Student: The target is the methylated-DNA--[protein]-cysteine S-methyltransferase of Thermoflavifilum.

Target sequence: MAVAYQQYLFTSLGWLHIRATDQALTAIQFSEKQGTDQPNELTFRAACQLTEFLEKKRTSFDLPLEFRGTDFQKKVWLALQRIPYGHTITYTELALWLGDEKCIRAAAHASGTNPLLILVPCHRVVGSHGHLTGYAGGLWRKQKLLELEGALAMQAEISW

Starting minibinder: SWTREELEIREYILANFMKIAKMFMRKYEAQGRKGKKKFRKFKKMFKEFLRQLKEVRRELAKL

This is the structural model for those sequences.
């Protein structure tokens, strides 16, 4: 196992824990607490781009990613990257993109194991009727990300 | 316009980015000629973060 670099980024959504090798980002996850930084140029570049994204100064990322998972998980995570900024798709639509509408549950599960939150936009996948349903960072963060992107449908009577 | 809370978050982020940029400046300065290009890159980043931090602090002073 290679030595992992890490960096904690404070944001309006709380702490982000960024991990990388010398060559690629491997994880971006929300953290309850700040830990110890051991940054490299990639974690620093990611921190800068994430800050720009949350400030609405960028809509896409230019960062090398390394997916670690099953072939099916990687297929799902690559498909998630095709969802445009400011748009959502349903889990049914995601399954159709994967070529099998019957894999909705498996695709949803793989979306929930997304190791690179925000960069791989699983927050852009929603349930039927626009329900948020789940997010590894919690539904309040999913809602905030969709609001930031202008993708959340106008729902004056959102009940959660 | 930015709220006080948003400006304070940005102040914290910029201060941390300056710390990390300076760490990389020191790393590449220690490499002599081999690190000269990257030293200049991180020095430029440090100066830009400082400029932004001064702007944020000026905005905070208005509140």
């Amino acid at each position: 196992m290679a030595v992992a670099y890490q960096q904690y980024l404070f944001t309006s959504l709380g702490w982000l824990h960024i991990r990388a090798t010398d060559q690629a980002l491997t994880a971006i996850q929300f953290s309850e607490k700040q830990g110890t930084d051991q940054p490299n140029e990639l974690t620093f570049r990611a921190a800068c781009q994430l800050t720009e994204f949350l400030e609405k100064k960028r809509t896409s990322f230019d960062l090398p990613l390394e997916f670690r998972g099953t072939d099916f998980q990687k297929k799902v995570w690559l498909a998630l990257q095709r969802i445009p900024y400011g748009h959502t798709i349903t889990y049914t639509e995601l399954a159709l993109w994967l070529g099998d509408e019957k894999c909705i549950r498996a695709a949803a599960h793989a979306s929930g194991t997304n190791p690179l939150l925000i960069l791989v936009p699983c927050h852009r996948v929603v349930g039927s009727h626009g329900h948020l349903t789940g997010y590894a960072g919690g539904l309040w963060r999913k809602q905030k990300l969709l609001e930031l992107e202008g993708a959340l449908a106008m729902q004056a009577e959102i009940s959660w | 316009s930015w709220t006080r809370e948003e400006l304070e978050i940005r102040e914290y982020i910029l201060a941390n980015f300056m710390k990390i940029a300076k760490m990389f400046m020191r790393k590449y300065e220690a490499q002599g000629r081999k690190g000269k290009k990257k030293f200049r890159k991180f020095k430029k980043m440090f100066k830009e973060f400082l400029r932004q931090l001064k702007e944020v602090r000026r905005e905070l002073a208005k509140l």

Tutor: Every structure and binding effect here is computed, and none is measured.

Student: The first step makes Y28V, K38M and F49V in the binder. Y28 hydrogen-bonds to the target's E41, K38 forms a salt bridge with it, and F49 rests against the target's F44. What happens?

Tutor: Predicted affinity decreases sharply, and no reliable pose emerges. Neither valine nor methionine can offer E41 a hydrogen-bond donor or a positive charge, which may matter, though the shrinking of F49 could too.

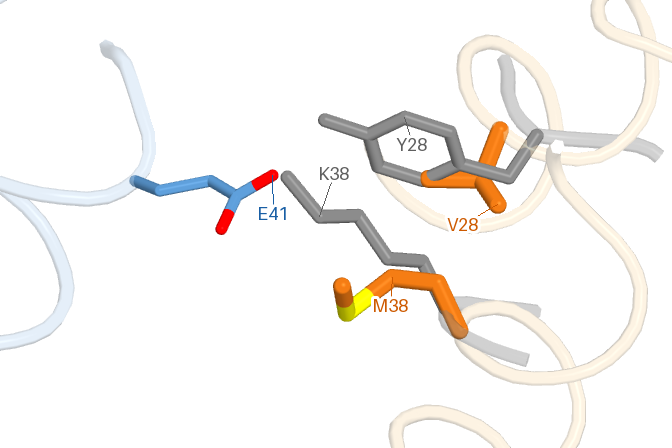
K38M and Y28V near the target's E41, overlaid on the earlier pose, with old side chains gray, new ones orange and target residues blue. In every panel, a dashed line is a polar contact in that particular model; only those that persist from model to model count as bonds in the text.

Student: What about R10Y and I20W? On the binder's first helix, R10 pairs with the target's E55, close to its K57, while I20 meets its Q7 and F44.

Tutor: The variant ranks far lower, and its placement is uncertain. Tyrosine gives up the charge that complements E55, and tryptophan may be too bulky for the isoleucine's space.

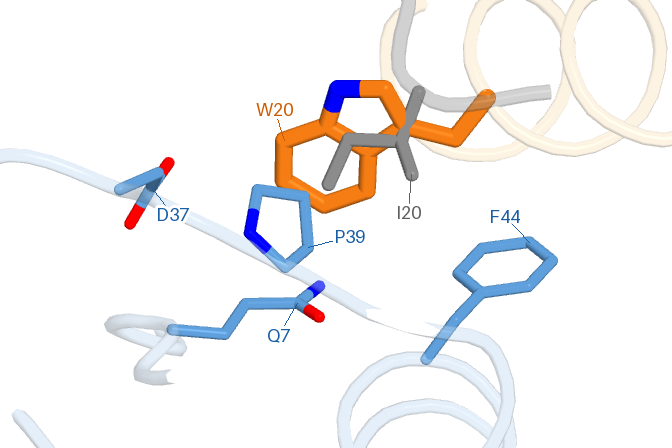
I20W with the target's Q7, D37, P39 and F44.

Student: Next come I9V, Y12Q and F17H. I9 touches the target's F10 and S12, Y12 its F10 and W15, and F17 its L9, F44, A47, C48 and T51.

Tutor: This is predicted to bind better and becomes the baseline. V9 keeps the same partners, Q12 retains F10, and H17 sits against A47 while hydrogen-bonding to T51. The binder's K19 also gains a salt bridge to the target's D37, and I20 reaches D37 and P39. A ring that can both pack and hydrogen-bond plausibly suits the threonine, but the substitutions share the credit.

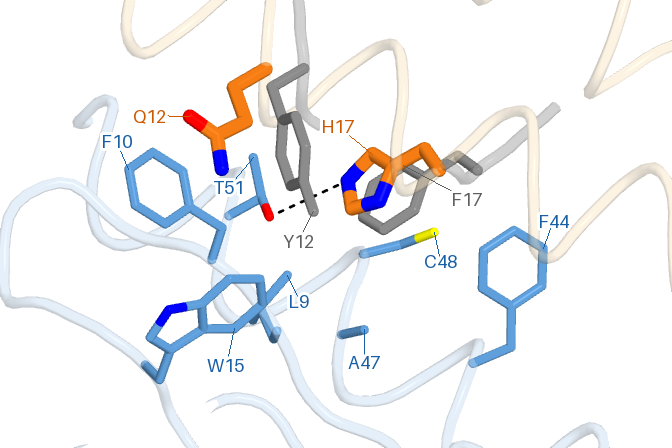
F17H and Y12Q with the target's F10, W15, A47 and T51.

Student: And F42N with F49T, on the second helix? Both phenylalanines contact the target's F44, and F42 also lies against its E41.

Tutor: The calculation strongly disfavors the pair and gives no dependable pose. Small polar side chains probably cover the greasy F44 ring poorly.

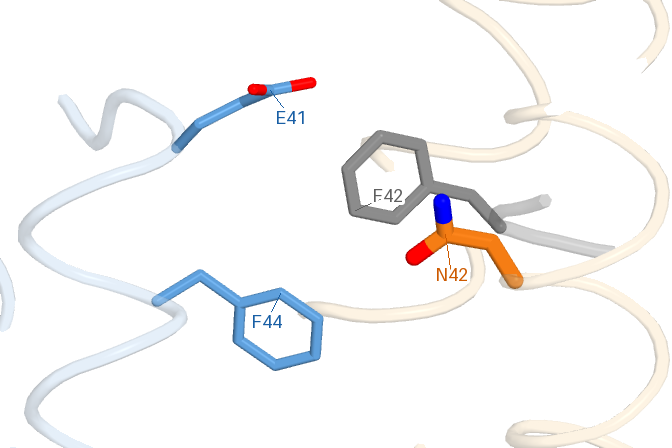
F42N beside the target's E41 and F44.

Student: Suppose those same neighbors of F44 become F42Y and F49A.

Tutor: That ranks far lower. Y42 preserves the contacts with E41 and F44, but A49 has no lasting hold on the target, and the binder's H17 slips off the target's A47. I suspect the missing bulk at position 49.

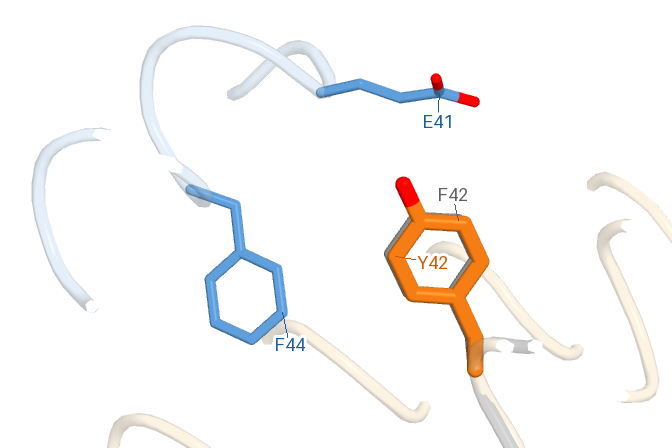
F42Y alongside the target's E41 and F44.

Student: How do I13A and K37R fare? The binder's I13 leans on the target's F10, and its K37 has no stable partner there.

Tutor: Predicted affinity increases, and both are carried forward. A13 only grazes the target's F10 and T51, R37 still has no partner, and V9 picks up the target's T11. Alanine favors helices and might let this one settle closer, though the contacts don't establish the cause.

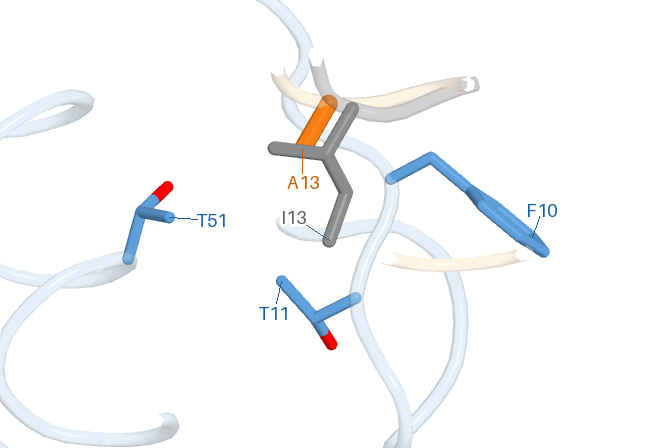
I13A with the target's F10, T11 and T51.

Student: Then Q12L and N16D. Q12 touches the target's F10, while N16 brushes its Q7, Y8 and D37.

Tutor: The variant underperforms in silico. L12 keeps F10, but D16 puts a negative charge near D37, and the binder's I20 and F24 lose the target's P39. Repulsion between the aspartates may contribute.

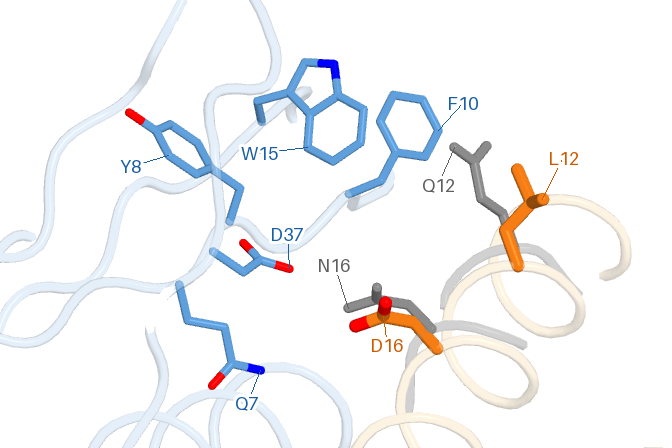
N16D and Q12L with the target's Q7, Y8, F10 and D37.

Student: What if N16D comes with K38Y and F49M? Besides N16's light contacts, that involves K38's salt bridge to the target's E41 and F49's packing on its F44.

Tutor: It is predicted to bind worse. Y38 hardly reaches E41, M49 only skims the target's F44 and C48, and F24 loses P39. D16 has no steady contact here, so the weakened second-helix contacts are a likelier explanation than repulsion.

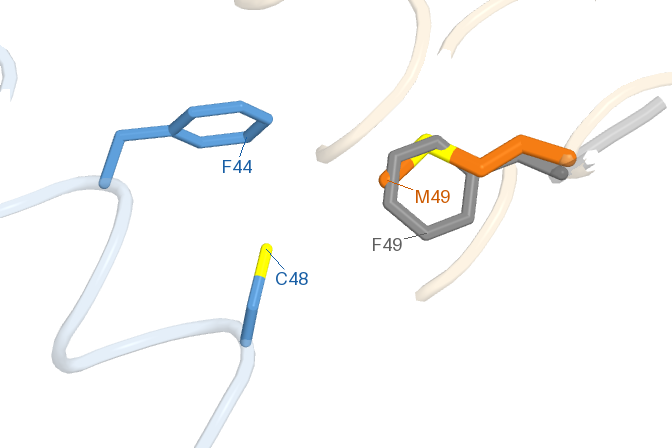
F49M near the target's F44 and C48.

Student: Now A21S and F42W. Both original residues sit against the target's F44, and F42 also against its E41.

Tutor: This ranks lower. W42 keeps both partners, S21 scarcely meets F44, and the binder's K41 gains a salt bridge to the target's E41. However, F24 loses its packing on F44, and Y28 and K38 lose theirs on E41. The larger ring may crowd its neighbors, or serine may be too polar beside F44.

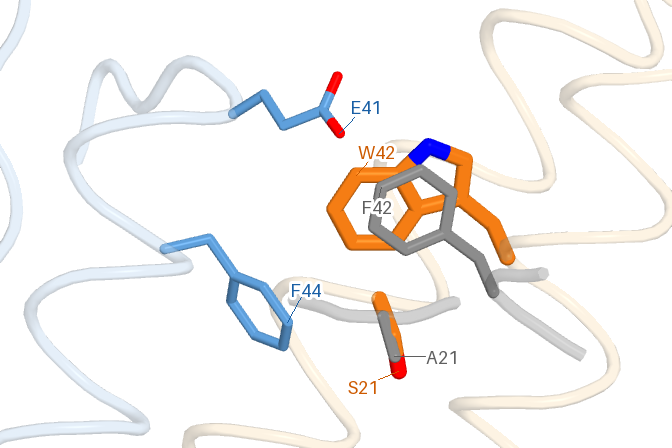
F42W and A21S with the target's E41 and F44.

Student: What of V9S, N16T and H17Y? V9 covers the target's F10, T11 and S12, N16 lies lightly near its Y8, and H17 touches its A47 and C48 and hydrogen-bonds to T51.

Tutor: Predicted affinity decreases steeply, with no trustworthy pose. Serine removes nonpolar surface, threonine is a poor helix former, and tyrosine may be too long to reproduce the histidine's bond. Any of these could be responsible.

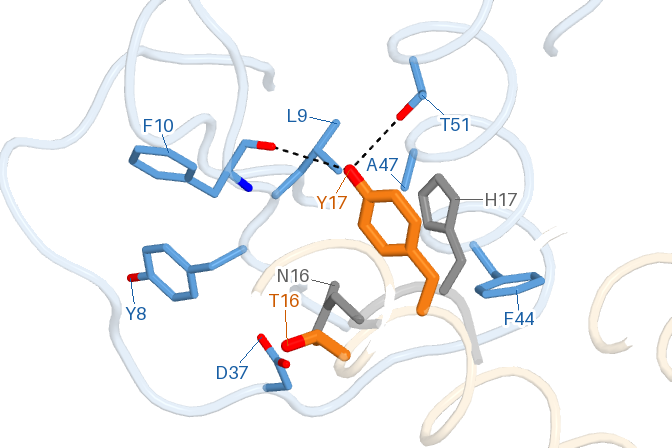
H17Y and N16T with the target's Y8, D37, A47 and T51.

Student: Another step pairs F42Y with M45L. F42 contacts the target's E41 and F44, and M45 its F44.

Tutor: The ranking is about the same, so the baseline stays. Y42 keeps both contacts, while L45 only brushes F44. Tyrosine seems acceptable here, which strengthens the suspicion that F49A caused the earlier drop.

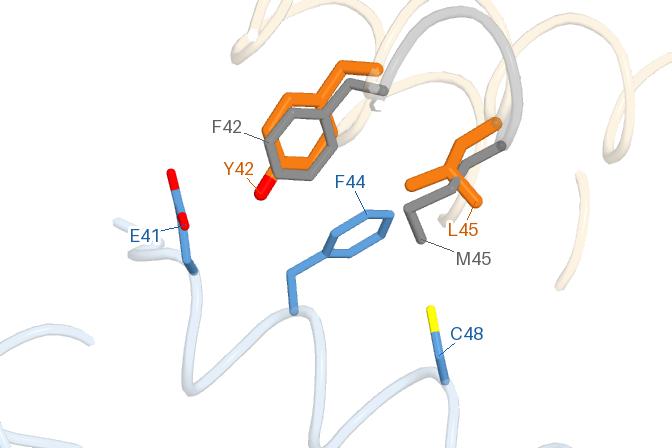
F42Y and M45L with the target's E41, F44 and C48.

Student: And N16S with V56T? N16 grazes the target's Q7, Y8 and D37, and V56 makes no steady contact.

Tutor: The calculation favors this variant, making it the new baseline. S16 just brushes Y8, T56 remains unengaged, and F24 loses the target's P39. A small neutral residue may fit more easily at position 16, but the contacts don't explain the gain.

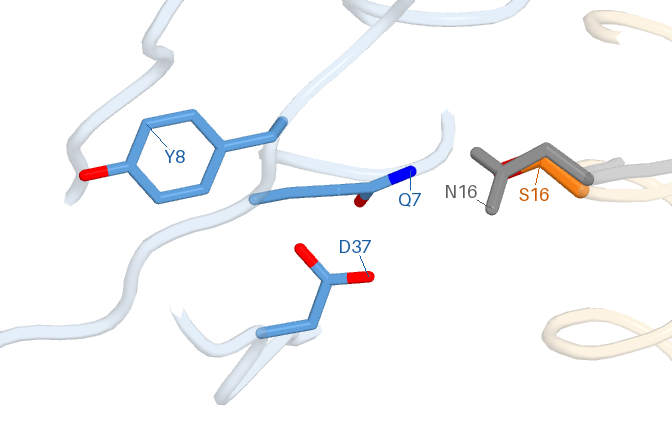
N16S near the target's Q7, Y8 and D37.

Student: Next are R10V, Y28L and F42L. R10 has its salt bridge to the target's E55, Y28 its hydrogen bond to E41, and F42 its packing on E41 and F44.

Tutor: The design is predicted to bind much worse. V10 touches E55 without pairing charges, L28 leaves the target, and L42 barely reaches F44. The binder's F24 regains P39 but loses E41. Aliphatic side chains seem poor partners for these glutamates, although losing the ring at 42 may also count.

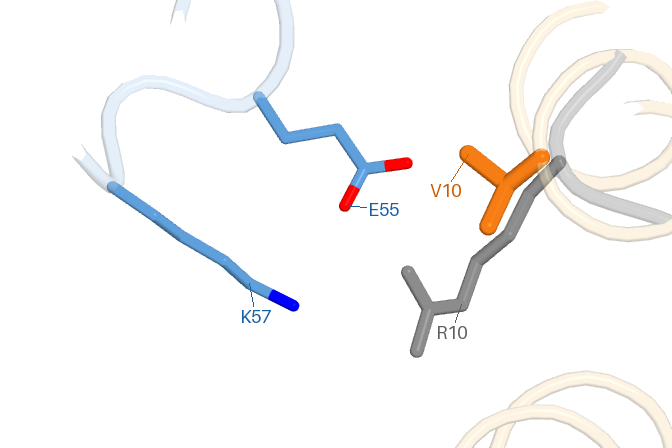
R10V with the target's E55 and K57.

Student: How about K38M and F42H? K38 forms a salt bridge with the target's E41, and F42 lies against E41 and F44.

Tutor: Predicted affinity is essentially unchanged, and neither is kept. M38 makes only faint contact with E41, but H42 hydrogen-bonds to it while still touching F44. The new bond may offset the lost salt bridge.

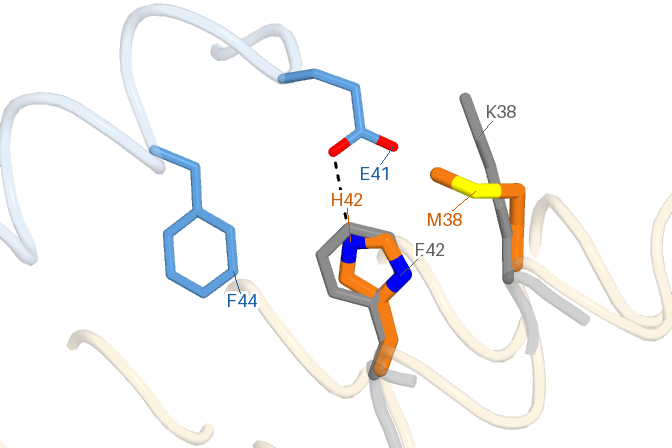
F42H and K38M with the target's E41 and F44.

Student: What about F24L with F42Y? Both phenylalanines touch the target's E41 and F44, and F24 also meets its N40.

Tutor: This ranks about level, leaving the baseline in place. L24 keeps N40 and F44, and Y42 adds a hydrogen bond to E41 to its packing. The binder's K19 and I20 engage the target's D37, while V9 loses F10. Leucine appears to supply enough nonpolar surface in this combination.

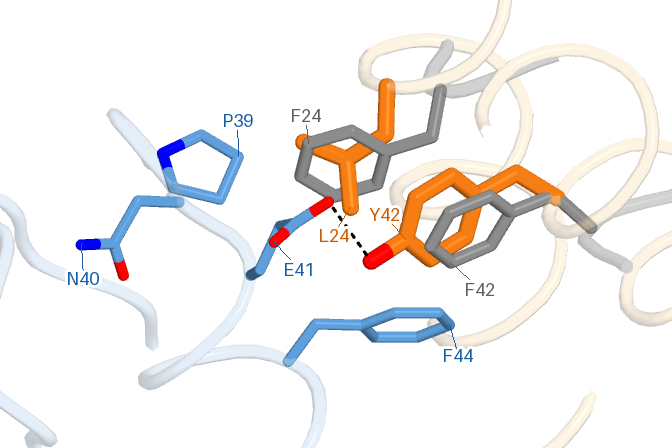
F24L and F42Y with the target's P39, N40, E41 and F44.

Student: Then V9E and R10H. V9 rests on the target's F10, T11 and S12, and R10 pairs with its E55.

Tutor: The variant underperforms badly in silico and cannot be placed with confidence. Glutamate brings charge to a spot beside F10 that nonpolar residues have filled, and histidine, shorter and mostly neutral, probably cannot sustain the salt bridge.

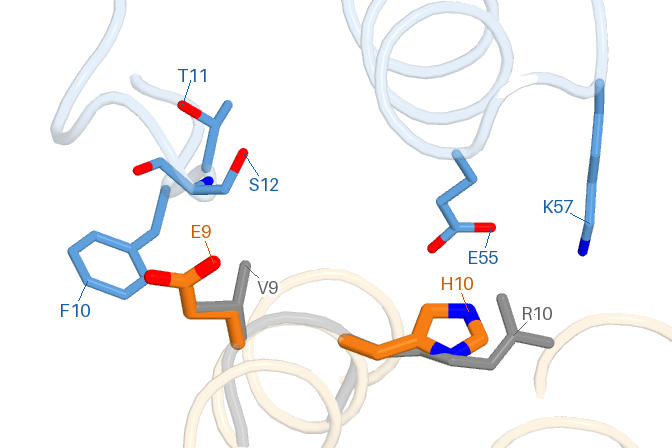
V9E and R10H overlaid on the earlier pose, with the target's F10, T11, S12, E55 and K57.

Student: And I20E, Y28I and F49V? I20 contacts the target's Q7, P39 and F44, Y28 hydrogen-bonds to its E41, and F49 now only skims its F44 and C48.

Tutor: They are heavily disfavored by the calculation, and no convincing pose appears. E20 would put a charge against nonpolar rings, and I28 cannot hydrogen-bond through its side chain. F49 may also support the binder's own fold.

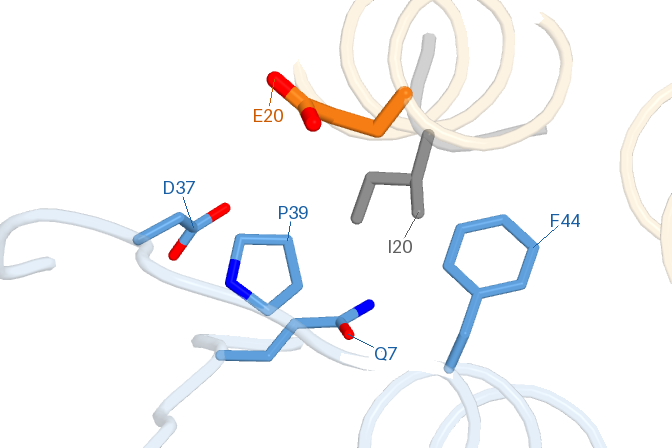
I20E with the target's Q7, D37, P39 and F44.

Student: What happens with V9I, Q12V and F24Q? V9 and Q12 both touch the target's F10, V9 also its T11 and S12, and F24 its N40, E41 and F44.

Tutor: Predicted affinity decreases greatly, and the pose is unresolved. Isoleucine occupied position 9 at the start, so I lean toward the other substitutions: glutamine takes nonpolar cover from F44, and valine may destabilize the helix.

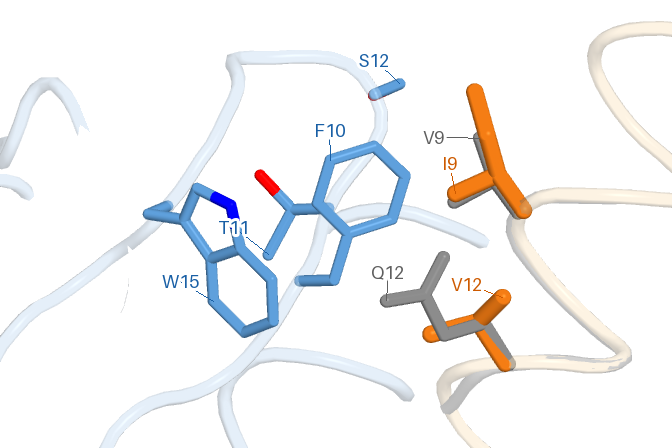
V9I and Q12V overlaid on the earlier pose, with the target's F10, T11, S12 and W15.

Student: Which design is best overall?

Tutor: The one carrying I9V, Y12Q, I13A, N16S, F17H, K37R and V56T. It is predicted to bind far better than the start, with a confidently modelled interface.

Final sequence: SWTREELEVREQALASHMKIAKMFMRKYEAQGRKGKRKFRKFKKMFKEFLRQLKETRRELAKL

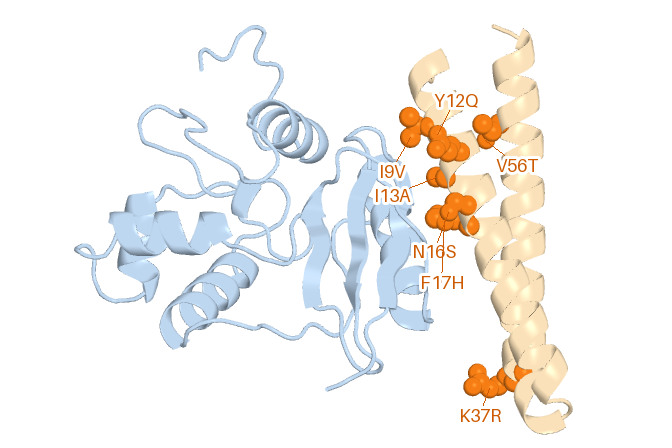
The final complex, with the target pale blue, the binder pale orange and side chains that differ from the start as orange spheres.

Student: So what does this target want from a binder?

Tutor: Substitutions came in groups, so single-position lessons are inferences. The predictions favor nonpolar cover for the target's F44, supplied by the binder's I20, A21, F24, F42 and M45, with F49 left intact nearby. Leucine seems tolerable at 24 or 45, and tyrosine or histidine at 42.

Around that patch, they favor polar partners: R10 for the target's E55, H17 for its T51, and Y28 with K38 for its E41, though H42 may compensate for losing K38. They also favor V9 and Q12 against the target's F10, and small residues at binder positions 13 and 16. The binder's W2 on E55 and M23 on P39 complete the modelled interface but are untested.

The predictions argue against variants that replace R10 or Y28, shrink F49, put tryptophan at 20 or 42, or add acidic side chains at 9, 16 or 20.